Student: This site poses a mixed problem. The edge of a target strand has backbone groups looking for hydrogen-bond partners, and next to it a helix shows an acid, small greasy patches, a histidine and an arginine. How can one small protein satisfy all of that? The target is the ligand-binding domain of an AsnC/Lrp-type transcription regulator from Alphaproteobacteria.
Target sequence: MICDYVALLDARAVDRRTTVFVEISLSGQADETLAAFEREVSRIPDVLECHLMAGTADYLLKVAAADTDDFARIHRKYLATLPGVAQLQSSFALRTVFKTTALPL
Starting binder, 65 residues: SKAAKKLIRLAKRILKQLASDDILEARIELYEDEEKNKVEAKLPLIIRINGKPIEDEFIFVAELQ

Predicted complex (target, then binder):
């Protein structure tokens, strides 16, 4: 089933060569705090994925940036200012071992 | 090592971009593991955003050459 029409782009072709994984911990776990965070993070186009985690961090984000300077801008302007954020940890990907958008059928 | 120096430069570049007046604490920690061909730089910091101190950390990994 095809849900939407999308264009699959090479990250190098659109100057998005840096992948950063960001773990975020919120100051509280109230439903309202989670909802506010999730609403605002969904508006950030540089954030490709946002996962609610069962571990030590509350959320895991996958962020695409052109380089480290671009990520520092995204981090300061959009990520660190998200509602409820108490702690962040950003890990820069060493290399992508593989990536696929095709589901095995 | 060359990889370690590169990661230190990246960490310093991040500190410069974060507007130093808001950084309350920062340090660069470096870890080399020759068996796993790996060097890791951690930049734990505390930064004030909208008047609020936030714990933050940047982690960079590279292979030893």
């Amino acid at each position: 089933m095809i849900c939407d029409y999308v264009a699959l782009l090479d990250a190098r072709a659109v100057d998005r060569r840096t992948t950063v994984f960001v773990e975020i911990s919120l100051s509280g776990q109230a439903d309202e705090t989670l909802a506010a965070f999730e609403r605002e993070v969904s508006r950030i186009p540089d954030v490709l994925e946002c996962h609610l985690m069962a571990g030590t961090a509350d959320y895991l984000l996958k962020v695409a940036a052109a380089d480290t300077d671009d990520f520092a801008r995204i981090h300061r302007k959009y990520l660190a200012t998200l509602p409820g954020v108490a702690q962040l940890q950003s890990s820069f990907a060493l290399r992508t071992v593989f990536k696929t958008t095709a589901l095995p059928l | 090592s060359k990889a370690a120096k590169k990661l230190i430069r990246l960490a310093k570049r991040i500190l410069k971009q974060l507007a130093s007046d808001d950084i309350l604490e920062a340090r660069i920690e470096l870890y080399e593991d020759e068996e796993k061909n790996k060097v890791e730089a951690k930049l734990p910091l505390i930064i004030r955003i909208n008047g609020k101190p936030i714990e933050d950390e940047f982690i960079f990994v590279a292979e030893l050459q």

Tutor: It can use two elements. The binder's third strand, roughly residues 52 to 63, pairs with target strand residues A86 to F92, while its first helix lies near target helix residues T68 to R76. Structures and rankings here are all model predictions, so real experiments might show different binding.

Student: Start on the binder's third strand, with E55R/D56S. E55 pairs through its backbone with target A86 and L88 and rests on Q87, and D56 hydrogen-bonds to H75. What happens?

Tutor: The variant ranks higher than the start and becomes the baseline. R55 keeps the backbone pairing and adds a hydrogen bond to Q87, while S56 still bonds to H75. Arginine's long polar side chain probably suits Q87, though the two changes can't be separated.

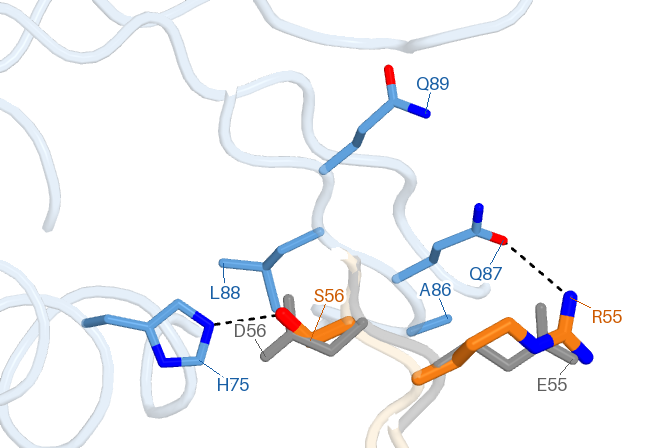
E55R and D56S near target residues H75, A86, Q87, L88 and Q89, with the old side chains gray, the new ones orange and the target blue. Only one of the repeated predictions is pictured each time, with dashes for its possible hydrogen bonds; some don't hold up in repeat predictions, and the text doesn't count them.

Student: Now I14V/A19Y/S56M/I59V. On the helix, I14 touches T68 and A19 only grazes R76. On the strand, S56 bonds to H75, and I59 pairs with S90 and F92 while covering Q89 and S91.

Tutor: This one ranks far lower, so the baseline stays. The model finds no pose it trusts, which leaves no new contacts to read. One possible cost is M56, whose nonpolar side chain can't replace serine's hydrogen bond to H75.

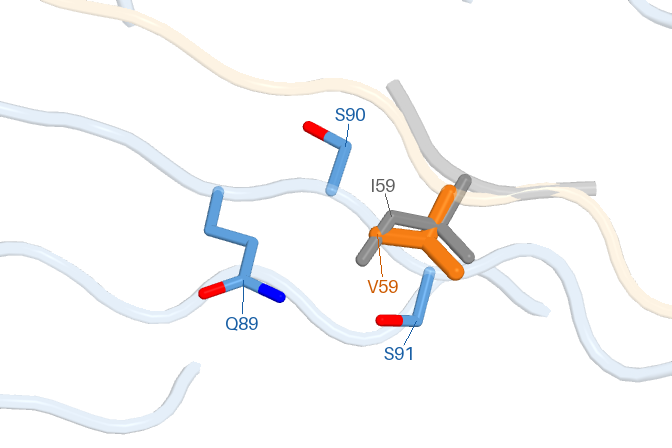
I59V beside target residues Q89, S90 and S91.

Student: Next, K36R/I49V/E57T/V61P. K36 is in a loop, away from the target. I49, on the second strand, sits against A80 and T81. On the third, E57 pairs with L88 and S90 and also reaches Q89, and V61 just meets L94.

Tutor: Predicted binding is stronger, and all four changes carry forward. V49 holds its contacts, T57 keeps the backbone pairing but gives up Q89, and P61 now rests on F92 and L94. The extra nonpolar contact at 61 may help, but no variant isolates it. R36 still touches nothing.

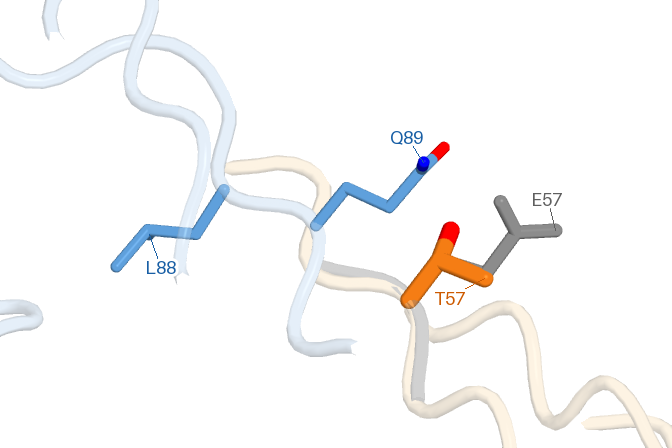
E57T next to target residues L88 and Q89.

Student: What about A62M/E63P, near the end of that strand? A62 scarcely meets L94, while E63 lies against L94 and forms a salt bridge with R95.

Tutor: It ranks lower and is dropped. M62 gains no real contact despite its size. P63 still touches L94 but, being uncharged, can't keep the salt bridge with R95, which is a likely part of the loss.

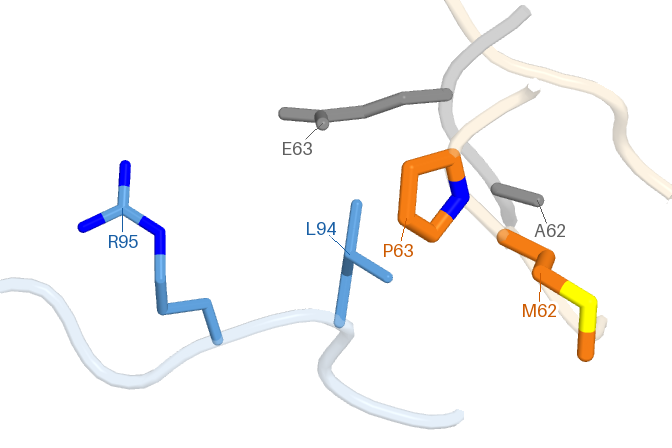
A62M and E63P near target residues L94 and R95.

Student: Then V49N/F60L. V49 covers A80 and T81 from the second strand, and F60 sits on F92 from the third.

Tutor: Predicted binding is weaker, so the baseline holds. N49's side chain now hydrogen-bonds to the backbone of A80, and L60 still meets F92. Perhaps a polar group is a poor trade for valine's greasy contact, but the loss of an aromatic ring at 60 could matter too.

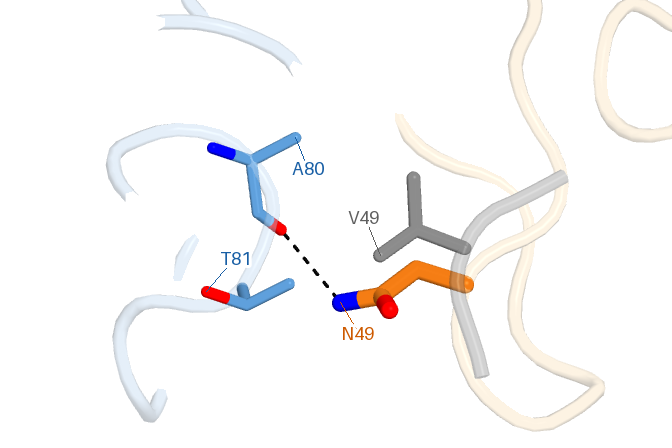
V49N beside target residues A80 and T81.

Student: Consider Q17K/D22Y/T57H/E63I. Q17, on the helix, rests on D69 and A72. D22, in the loop after it, is only near R76. T57 pairs with L88 and S90, and E63 holds L94 and R95.

Tutor: The variant ranks lower, even with several new contacts. Y22 reaches H75 and R76, H57 adds Q89, and K17 keeps its neighbors. Against that, I63 loses the salt bridge to R95, I54 leaves A80, and R55 drops its pairing with A86. The contact list alone doesn't settle which loss counts most.

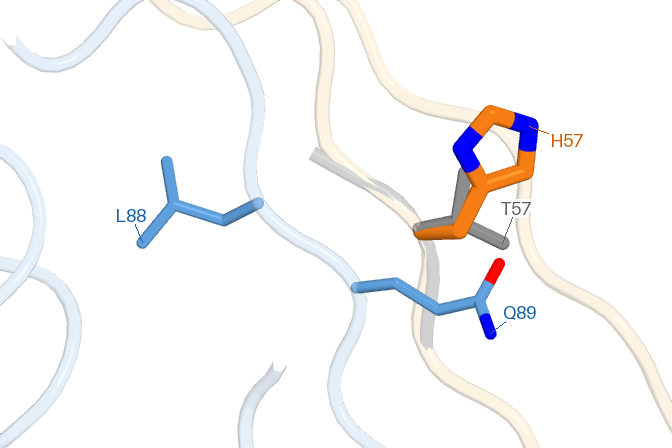
T57H next to target residues L88 and Q89.

Student: Now a more acidic helix: K6E/K12E/Q17D, plus E63P on the strand. K6 and K12 touch nothing on the target. Q17 and E63 have the same contacts as before.

Tutor: It ranks lower too, and the baseline is unchanged. D17 still lies against D69 and A72, and its backbone bonds to R76, but it brings a negative charge close to D69, which is also negative. That repulsion is a reasonable suspect, alongside the salt bridge lost at 63.

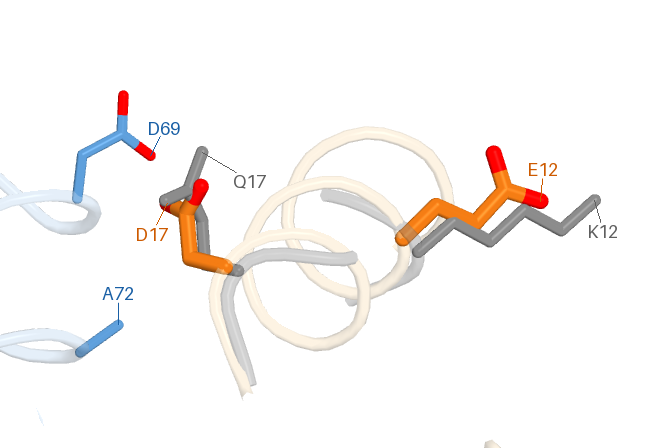
K12E and Q17D on the binder helix, near target residues D69 and A72.

Student: And R13K/T57N/F60W/E63D? R13, on the helix, forms a salt bridge with D69. T57 pairs with L88 and S90, F60 sits on F92, and E63 again serves L94 and R95.

Tutor: Predicted binding is weaker. K13 keeps its salt bridge, N57 its pairing and W60 its place on F92. The visible losses are at the strand's end, where D63 no longer bridges to R95 and hardly meets L94, and P61 leaves F92. Aspartate's shorter side chain may explain the first of these.

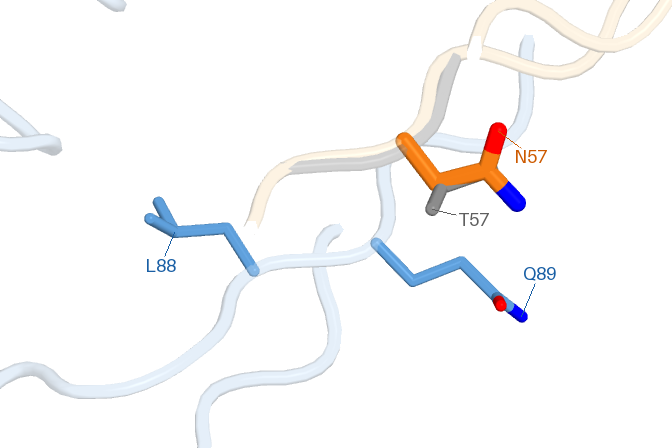
T57N beside target residues L88 and Q89.

Student: Here is a single change, D21M, in the loop after the helix. D21 has no steady contact with the target.

Tutor: It ranks higher and becomes the new baseline. M21 now lies against R76. Elsewhere, R13 also rests on D69, L18 covers A72, and the backbone of Q17 bonds to R76. Methionine's long nonpolar side chain probably gives the loop a surface to share with arginine's chain.

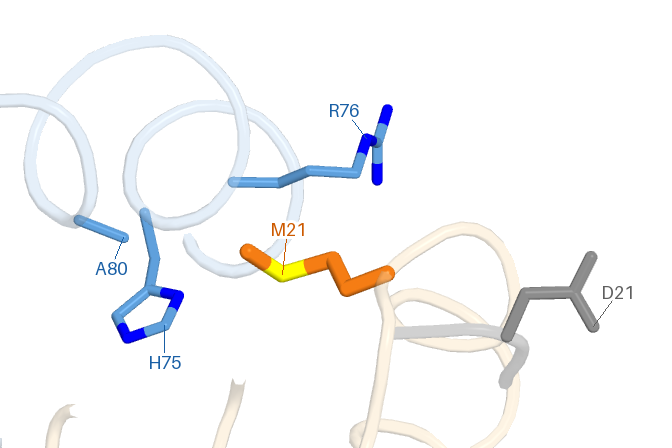
D21M near target residues H75, R76 and A80, with the old binder laid onto the new pose.

Student: From that baseline, R13K/L18N/V49A/S56P. R13 bridges to D69, L18 covers A72, V49 sits on A80 and T81, and S56 bonds to H75 and touches L88.

Tutor: This variant ranks far lower and is set aside. Again there is no trustworthy pose, so contacts can't assign the blame. N18 would put a polar group where leucine meets A72, which is one plausible problem among four changes.

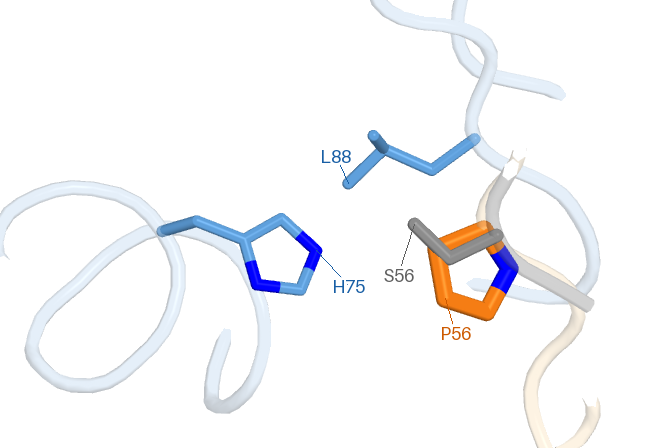
S56P next to target residues H75 and L88.

Student: Try I14M alone. I14 faces the target from the helix but touches only T68.

Tutor: Predicted binding is stronger, and M14 is carried forward. It reaches T68, A72 and F92 together, linking the target's helix and strand. The longer, flexible nonpolar chain likely accounts for that reach. The gain comes even though F58 leaves F92 and I59 leaves S91.

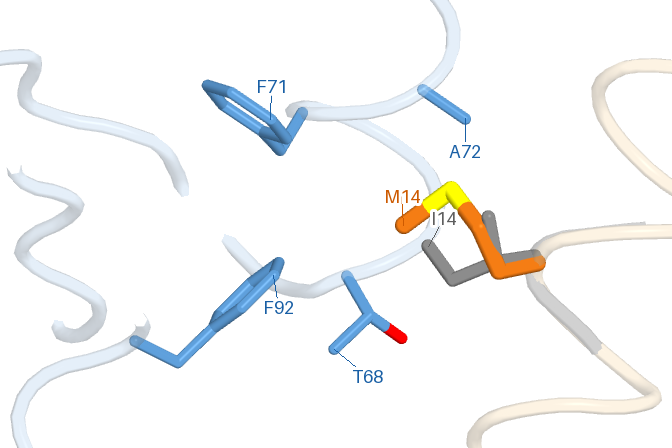
I14M among target residues T68, F71, A72 and F92.

Student: Next, Q17I/S56F. Q17 rests on D69 and A72, with its backbone bonded to R76. S56 bonds to H75 and touches L88.

Tutor: It ranks lower. I17 keeps every contact Q17 had. F56 spreads over H75, A80 and L88 but loses the hydrogen bond, and V49 and I54 both come away from A80. The large ring may be crowding them out.

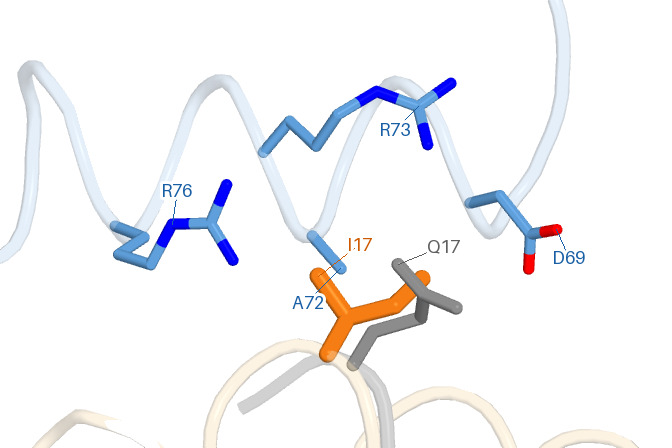
Q17I near target residues D69, A72, R73 and R76.

Student: What does K16E do? K16 is on the helix and touches no target residue.

Tutor: The ranking is about the same, so the baseline stays as it is. E16 makes no target contact either, and a residue facing away from the partner would be expected to matter little.

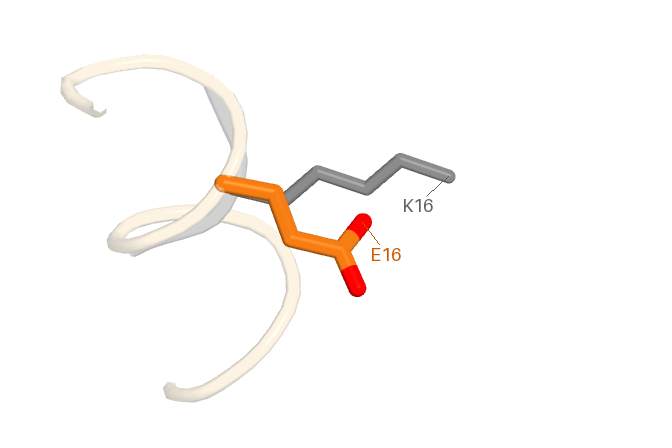
K16E on the binder helix, with no target residue close enough to be drawn.

Student: Then L18S/V49A/I59L/E63D. L18 covers A72, V49 sits on A80 and T81, I59 pairs with S90 and F92 and touches Q89, and E63 now meets only L94.

Tutor: Predicted binding is weaker. There are gains: L59 adds S91, D63 bridges to R95, M21 meets H75, and N50's side chain bonds to the backbone of T81. But S18 touches nothing, A49 only skims A80, and P61 leaves L94. The smaller side chains at 18 and 49 probably bury less greasy surface.

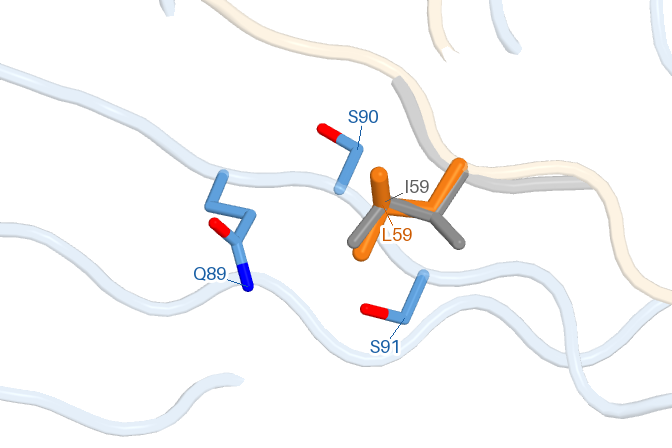
I59L beside target residues Q89, S90 and S91.

Student: And I47L, on the second strand? I47 only just reaches H75.

Tutor: It lands level with the baseline, which is kept. L47 is just as marginal to H75. Swapping one nonpolar side chain for another of equal size at the rim would be expected to change little.

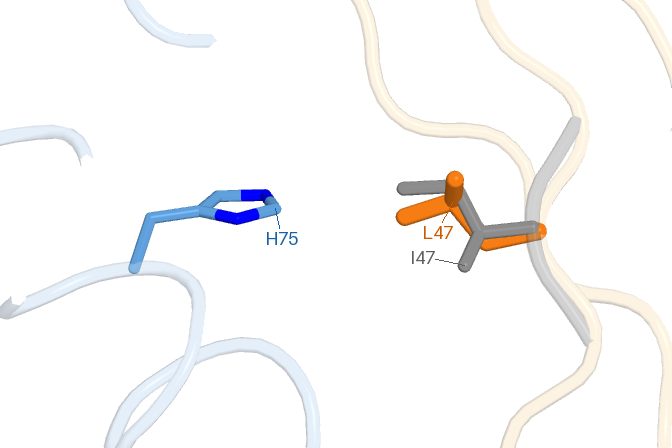
I47L near target residue H75.

Student: Now R13L/V49I/I54D/R55G. R13 bridges to D69, V49 covers A80 and T81, I54 nestles among A80, V85 and A86, and R55 pairs with A86 and L88 while resting on Q87.

Tutor: It ranks far lower, and the baseline survives. L13 has no charge for D69, I49 keeps only A80, D54 keeps only A86, and G55 pairs but has no side chain to cover Q87. A charged group in I54's nonpolar pocket is a likely cost, though the changes can't be told apart.

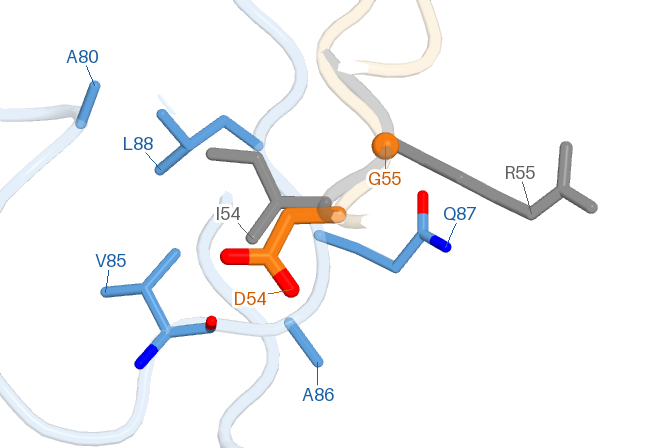
I54D and R55G near target residues A80, V85, A86, Q87 and L88.

Student: So which design is best overall?

Tutor: The baseline carrying E55R/D56S, K36R/I49V/E57T/V61P, D21M and I14M. It ranks far higher than the start, and its predicted interface is confident.
Best design: SKAAKKLIRLAKRMLKQLASMDILEARIELYEDEERNKVEAKLPLIIRVNGKPIRSTFIFPAELQ

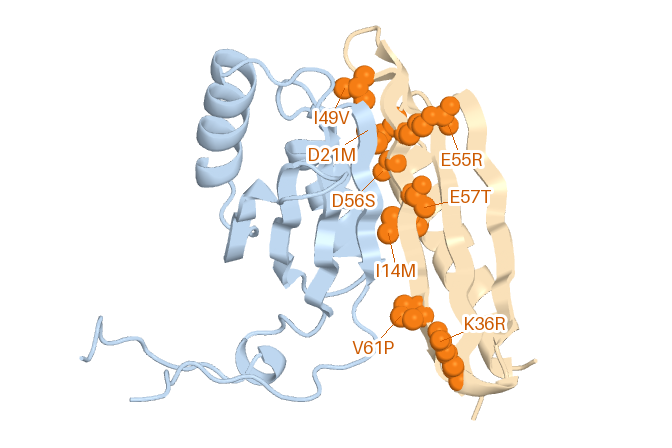
The whole final complex, with the target pale blue, the binder pale orange and the side chains that differ from the start shown as orange spheres.

Student: What does this target want from a binder, then?

Tutor: The predictions favor a binder strand that pairs with the target's edge, with 55, 57 and 59 bonding through their backbones to A86, L88, S90 and F92. Between them, 56 seems to want something small and polar for H75, since methionine, proline and phenylalanine all appear in lower-ranked variants. A long polar side chain suits 55, beside Q87.

Around that strand, the predictions favor nonpolar groups: isoleucine at 54, valine at 49 against A80 and T81, phenylalanine at 60 on F92, and perhaps proline at 61. On the helix, they favor a positive charge at 13 for D69 and leucine at 18 on A72. The clearest lessons are methionine at 14 and at 21, because each was changed alone.

Avoid polar or shrunken side chains at 18 and 49, a charge at 54, and an acid at 17 beside D69. Keeping glutamate at 63 looks prudent. Those warnings come from combined changes, so they are leanings rather than proof. Positions 16 and 47 appear tolerant of the one swap tried at each.